# Recognition of FbpA by a helical minibinder

The target is the Fur-regulated basic protein FbpA from Bacillaceae, or possibly one domain of it.

Target sequence: MFVKEKVERMKSGYSAYAESPEMASLLKKEISKLKLRVYEDVTEIGSWFIPEISEDQEIKRQPKTPL

Starting binder: SRREEYARRIFRLFESGLDPEEFRAVARSEPDRKDRRAFLKALGLVEIARERGYSEEEFLKFMESSFSESDLRPIYEFIKSLQ

Predicted structure:
């Protein structure tokens, strides 16, 4: 899957996986350029790029106190 | 291991035909940010495993390399609630 395809998936709310440092670097550059809200999870074998929800949705989804 | 147990349960849930969009909807509704990240990562991992035709063992190795036990626990708890 090419860099642009992974970027489009992240814009749609899906995670992307980079198997190499080179792919991870390319995705990080695109994330920064497009100002996407994405969390990078670095693992032993590659990096996951996980979309965050919007700031408005974050506010509405604050954790509830357990009963 | 507990991580391996969680990964097997997740594999079998998706193998049994859990709708990926239903799982994504659950992930997006999760109020805890760390849990949301874990749910969305698991969905992406399952999609890759399906594209590559991973066996259960290959899936377990991928899950174990991508997730800590604390990442997998909320997913396991969700799966348990379906039983």

All structures and binding outcomes here are predictions, untested by experiment.

## The loop around target Y14

The predicted binding outlook for R24→H is positive. In binder helix 2, arginine rests against target Y14 and hydrogen-bonds to the backbone of target S12. Histidine keeps the packing and bonds instead to the target's G13 backbone and to Y14 itself, while binder L43 also settles against Y14. A compact polar ring seems to suit this loop, and the variant becomes the working design.

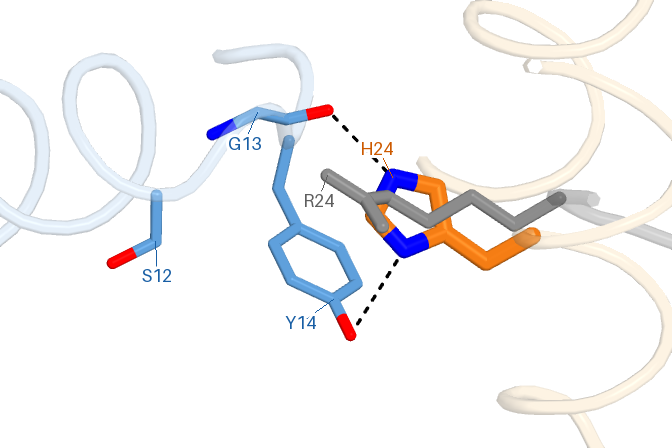
R24→H beside target S12, G13 and Y14, with the old side chain gray, the new one orange and target residues blue. Here and below, any dashes link polar atoms that lie close in one sampled model; some don't hold up in repeat predictions, and the text doesn't count them.

## The target's strands and their borders

Binding of the K41→D/E47→Q design is predicted to be far weaker than that of the working design. In helix 3, K41 forms a salt bridge with target D41 and lies against target W48 and I50, while E47 pairs with target R9. The variant cannot be placed reliably, so its contacts are unknown. Removing both charge pairs and setting an acid opposite an acid is a plausible cause.

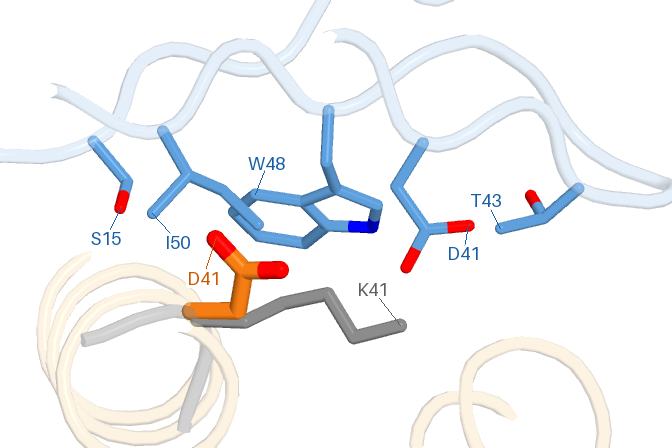
K41→D, laid onto the earlier pose, near target D41, W48 and I50.

With R28→L/G44→H in the binder, predicted affinity rises. Glycine in helix 3 only grazes target W48, whereas histidine fits against target R9, S15, A16, Y17 and W48 and hydrogen-bonds to the side chain and backbone of S15. Binder position 28 exchanges a glancing contact with target I53 for a backbone hydrogen bond to target R61. Filling the space at 44 probably outweighs contacts lost by binder L40, F62 and S66, although neither mutation is tested alone. Both are carried forward.

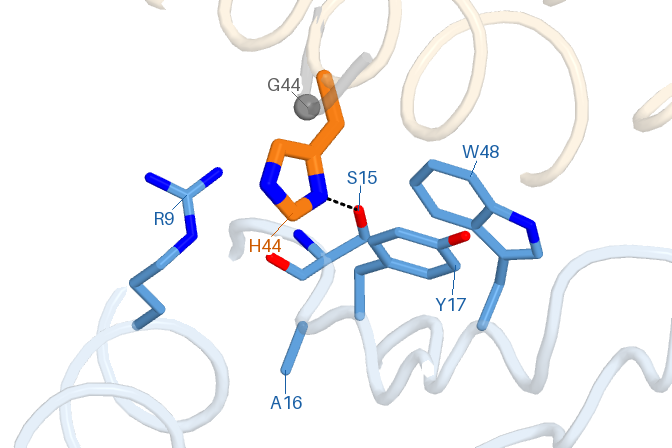
G44→H among target R9, S15, A16, Y17 and W48.

Once H24→M is introduced, binding is expected to fall sharply. Methionine still lies against target Y14 but loses the hydrogen bonds to that residue and to the G13 backbone, and binder H44 loses its packing against target S15. Packing alone appears insufficient at this loop, so H24 stays.

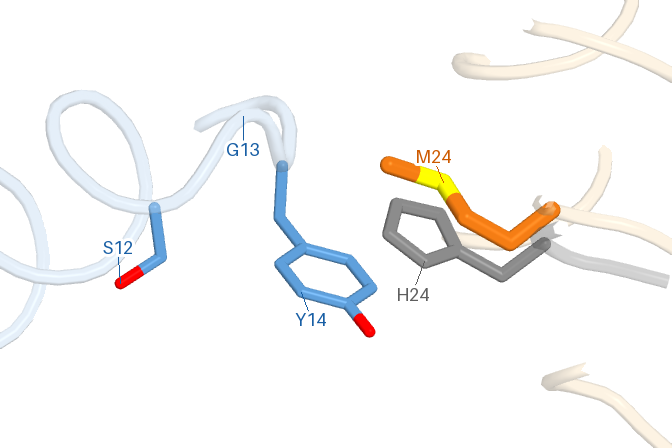
H24→M beside target S12, G13 and Y14.

For I48→L/R52→L, the predicted outlook is negative. Leucine at 48 touches target Y17 and W48 as isoleucine does, but leucine at 52 gives up the salt bridge to target E19 and finds no lasting partner. Binder H44 and F62 also lose some packing. The missing charge pair is the likelier cause, though the altered branching at 48 may contribute.

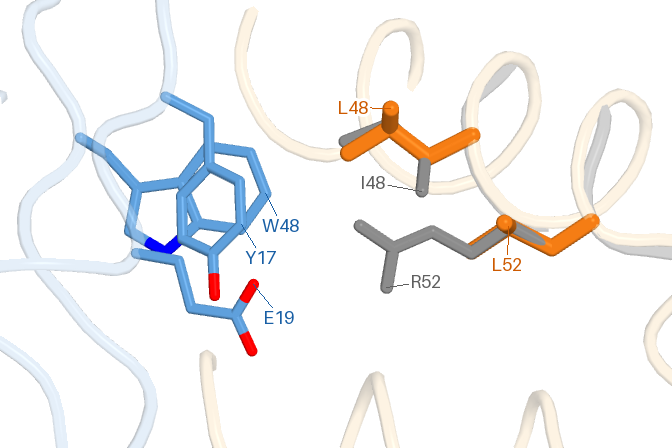
I48→L/R52→L opposite target Y17, E19 and W48.

## The edge around target E52

The L28→Q/R37→M variant is modelled as binding more weakly than the working design. Binder R37 lays its stem along target Y39 and I50 and pairs its charge with target E52. Methionine touches I50 and E52 but cannot form the salt bridge, while glutamine at 28 loses the backbone bond to target R61. Binder R33 takes up a bridge to E52, apparently without making good the losses.

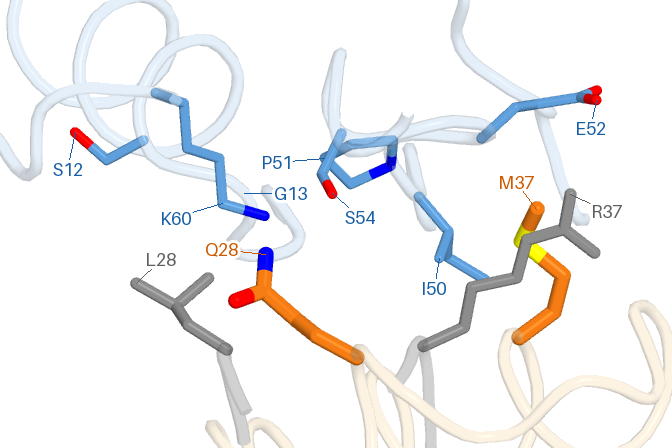
L28→Q/R37→M with target S12, G13, I50, E52 and S54.

When R36→K/R37→Y enters the binder, predicted affinity drops steeply. Tyrosine preserves the packing against target Y39 and I50 and touches E52, but carries no charge. Lysine at 36 keeps its charge, yet loses the bridge to target E58 and most of the contact with target I53. This acidic edge may need the reach of arginine as well as its charge.

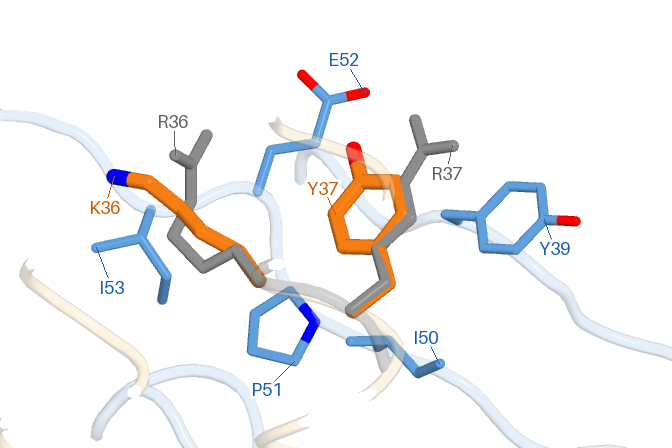
R36→K/R37→Y near target Y39, I50, E52 and I53, with the old binder laid onto the new pose.

## Around target W48, Y14 and E19

With F62→Y, binding is expected to stay about level. Phenylalanine in helix 4 contacts target I45 and W48. Tyrosine retains only I45, while binder S66 gains a hydrogen bond to W48. The changes may offset each other, and the working design keeps F62.

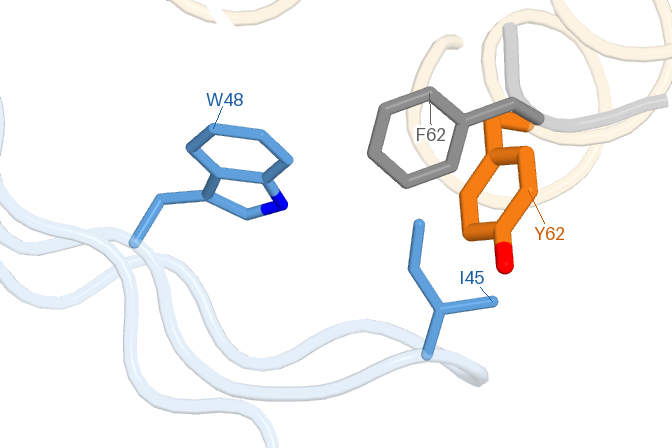
F62→Y beside target I45 and W48.

The computed outlook for L43→F/R52→K is strongly negative. Phenylalanine meets target Y14 as leucine does, but binder H24 loses its hydrogen bond to that tyrosine, which suggests crowding. Lysine fails to maintain arginine's bridge to target E19, and binder H44 and I48 lose some packing. Either mutation could be responsible.

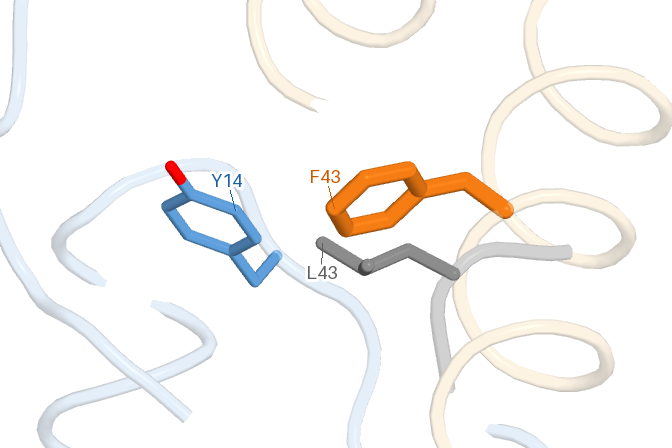
L43→F beside target Y14.

The S66→K design is predicted to bind far more weakly than the working design. Serine in helix 4 only brushes target T43, I45 and W48, whereas lysine forms a salt bridge with target E19. Distant contacts rearrange, and binder L28 loses its bond to target R61. The contacts do not readily explain so large a decline, but they show that an added salt bridge need not help.

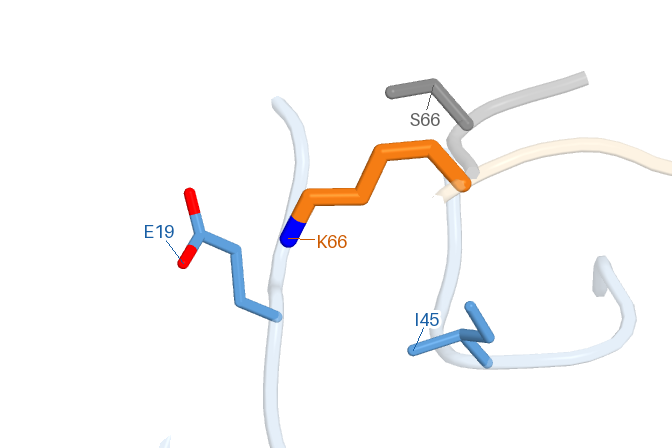
S66→K near target E19 and I45, with the old binder laid onto the new pose.

## The contact face of helix 3

Putting K41→H/I48→F into the binder lowers predicted affinity greatly. No dependable model of the complex emerges, so only the old contacts offer clues. Histidine, being short and mostly neutral, is unlikely to preserve lysine's bridge to target D41. Phenylalanine may also be too bulky where isoleucine meets target Y17 and W48.

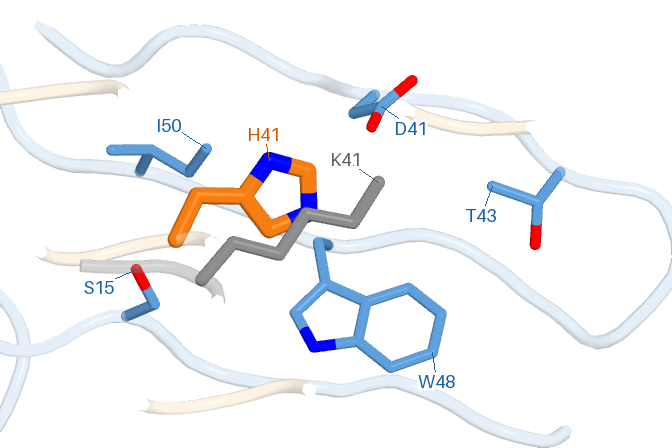
K41→H near target D41, W48 and I50.

Once R37→P/H44→D is made, binding is expected to decrease greatly. Proline retains contact with target Y39 and I50, but loses the E52 bridge and probably strains the helix. Aspartate pairs with target R9 and still hydrogen-bonds to S15, yet gives up histidine's packing against A16 and Y17 and its bond to the S15 backbone. The two effects cannot be separated.

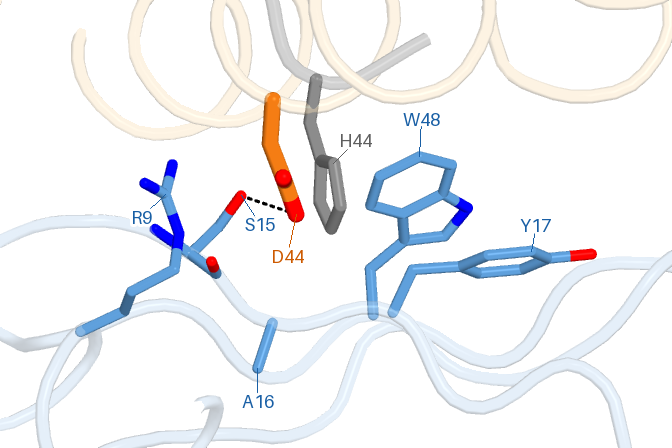
H44→D among target R9, S15, A16, Y17 and W48.

For L40→F/E47→K, the modelled outlook is very poor. Position 40 contacts target I50 with either side chain. At 47, lysine replaces the acid that pairs with target R9 and makes no stable contact. The hold on the target's G13–Y14 loop also loosens, as binder H24 loses its hydrogen bonds and L43 its packing. Both added bulk and charge reversal are plausible causes.

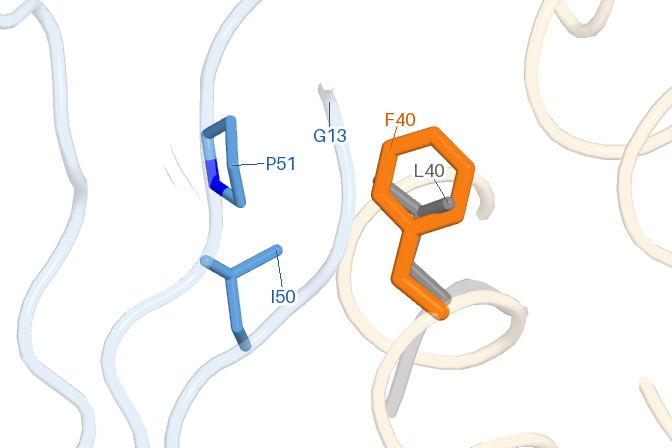
L40→F near target G13, I50 and P51.

Binding of the R37→A/L45→F variant is predicted to be weaker than that of the working design. Alanine reaches target I50 but loses Y39 and the bridge to E52. Phenylalanine at 45 meets target W48, as leucine does, and gains no new partner. The shortened side chain at 37 is the more visible loss, although it is not isolated.

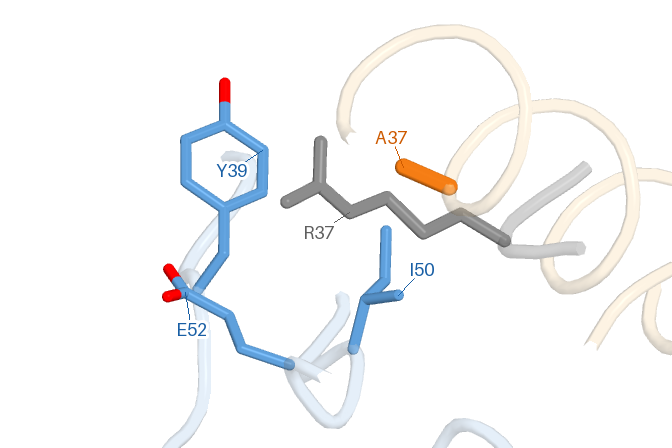
R37→A opposite target Y39, I50 and E52.

When L40→F is introduced alone, predicted affinity falls sharply. Contact with target I50 persists, and the only evident loss is the hydrogen bond from binder H24 to target Y14. The larger ring may disturb the fit at the neighbouring loop. This mutation could therefore account for the decline of L40→F/E47→K, which leaves the cost of reversing E47 unknown.

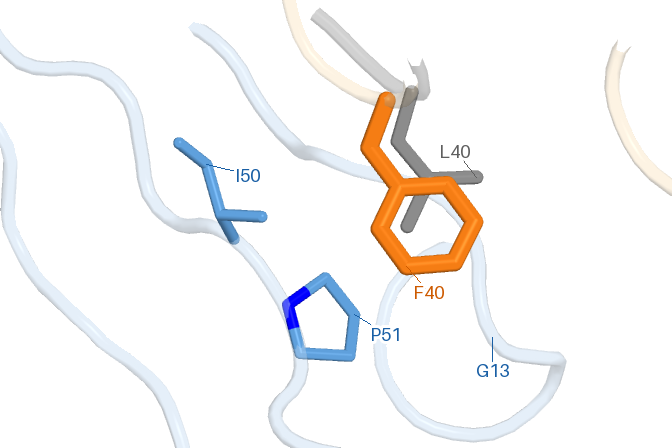
L40→F as a single mutation, with target G13, I50 and P51.

With R36→Y/H44→V, binding is expected to fall far below that of the working design. Tyrosine stays against target I53 but loses the E58 bridge. Valine touches only target S15 and W48, and its side chain cannot hydrogen-bond. The binder shifts on the target, plausibly because polar anchors at both positions are gone.

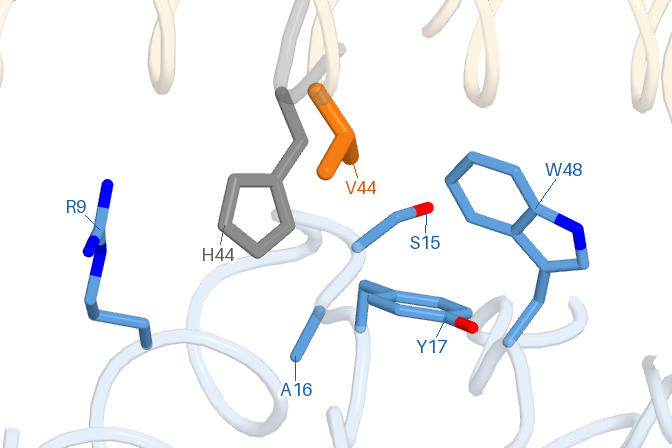
H44→V among target R9, S15, A16, Y17 and W48.

## The surroundings of target D41

The predicted outlook for the binder mutations R9→E/D71→Q is positive. Position 9, in helix 1, has no lasting target contact before or after. D71, in helix 5, has none in the working design either, though in the starting model it lies near the like charge of target D41. Glutamine hydrogen-bonds to that aspartate, while binder K41 gains packing against it and S66 against target W48. Replacing an acid with a neutral donor is the likely benefit, but a contribution from binder E9 cannot be excluded. Both mutations are kept.

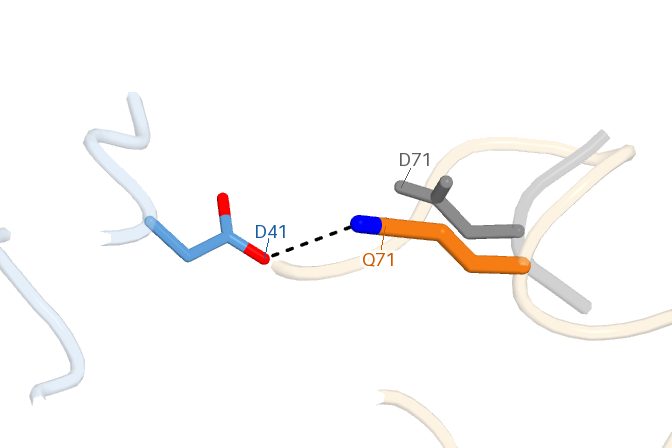
D71→Q beside target D41.

## The assembled interface

The best design carries R9→E/R24→H/R28→L/G44→H/D71→Q. Its interface is modelled with confidence, and it is predicted to bind far better than the starting binder.

Final binder: SRREEYAREIFRLFESGLDPEEFHAVALSEPDRKDRRAFLKALHLVEIARERGYSEEEFLKFMESSFSESQLRPIYEFIKSLQ

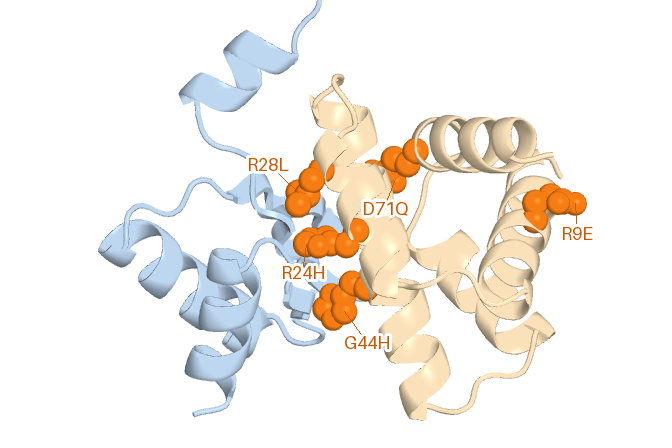
The final complex, with the target pale blue, the binder pale orange and side chains that differ from the start as orange spheres.

The predictions favor a binder whose helix 3 lays moderately sized aliphatic side chains, L40, L43, L45 and I48, on target I50, Y14, W48 and Y17, supported by phenylalanine or tyrosine at 62. Histidines at binder positions 24 and 44 combine packing with hydrogen bonds to the target's G13–S15 loop.

Around this core, the favored designs match charges: binder R33 and R36 with target E58, binder R37 with target E52, binder K41 with target D41, binder E47 with target R9, and binder R52 with target E19. A neutral amide at 71 appears to suit target D41. Much of this evidence comes from paired mutations, so the worth of each pairing is uncertain.

The clearest things to avoid are methionine at 24, phenylalanine at 40 and lysine at 66, each of which sharply lowers predicted binding on its own. The paired mutations also argue against replacing H44 or giving up the salt bridges of helix 3, even through an exchange as mild as arginine to lysine.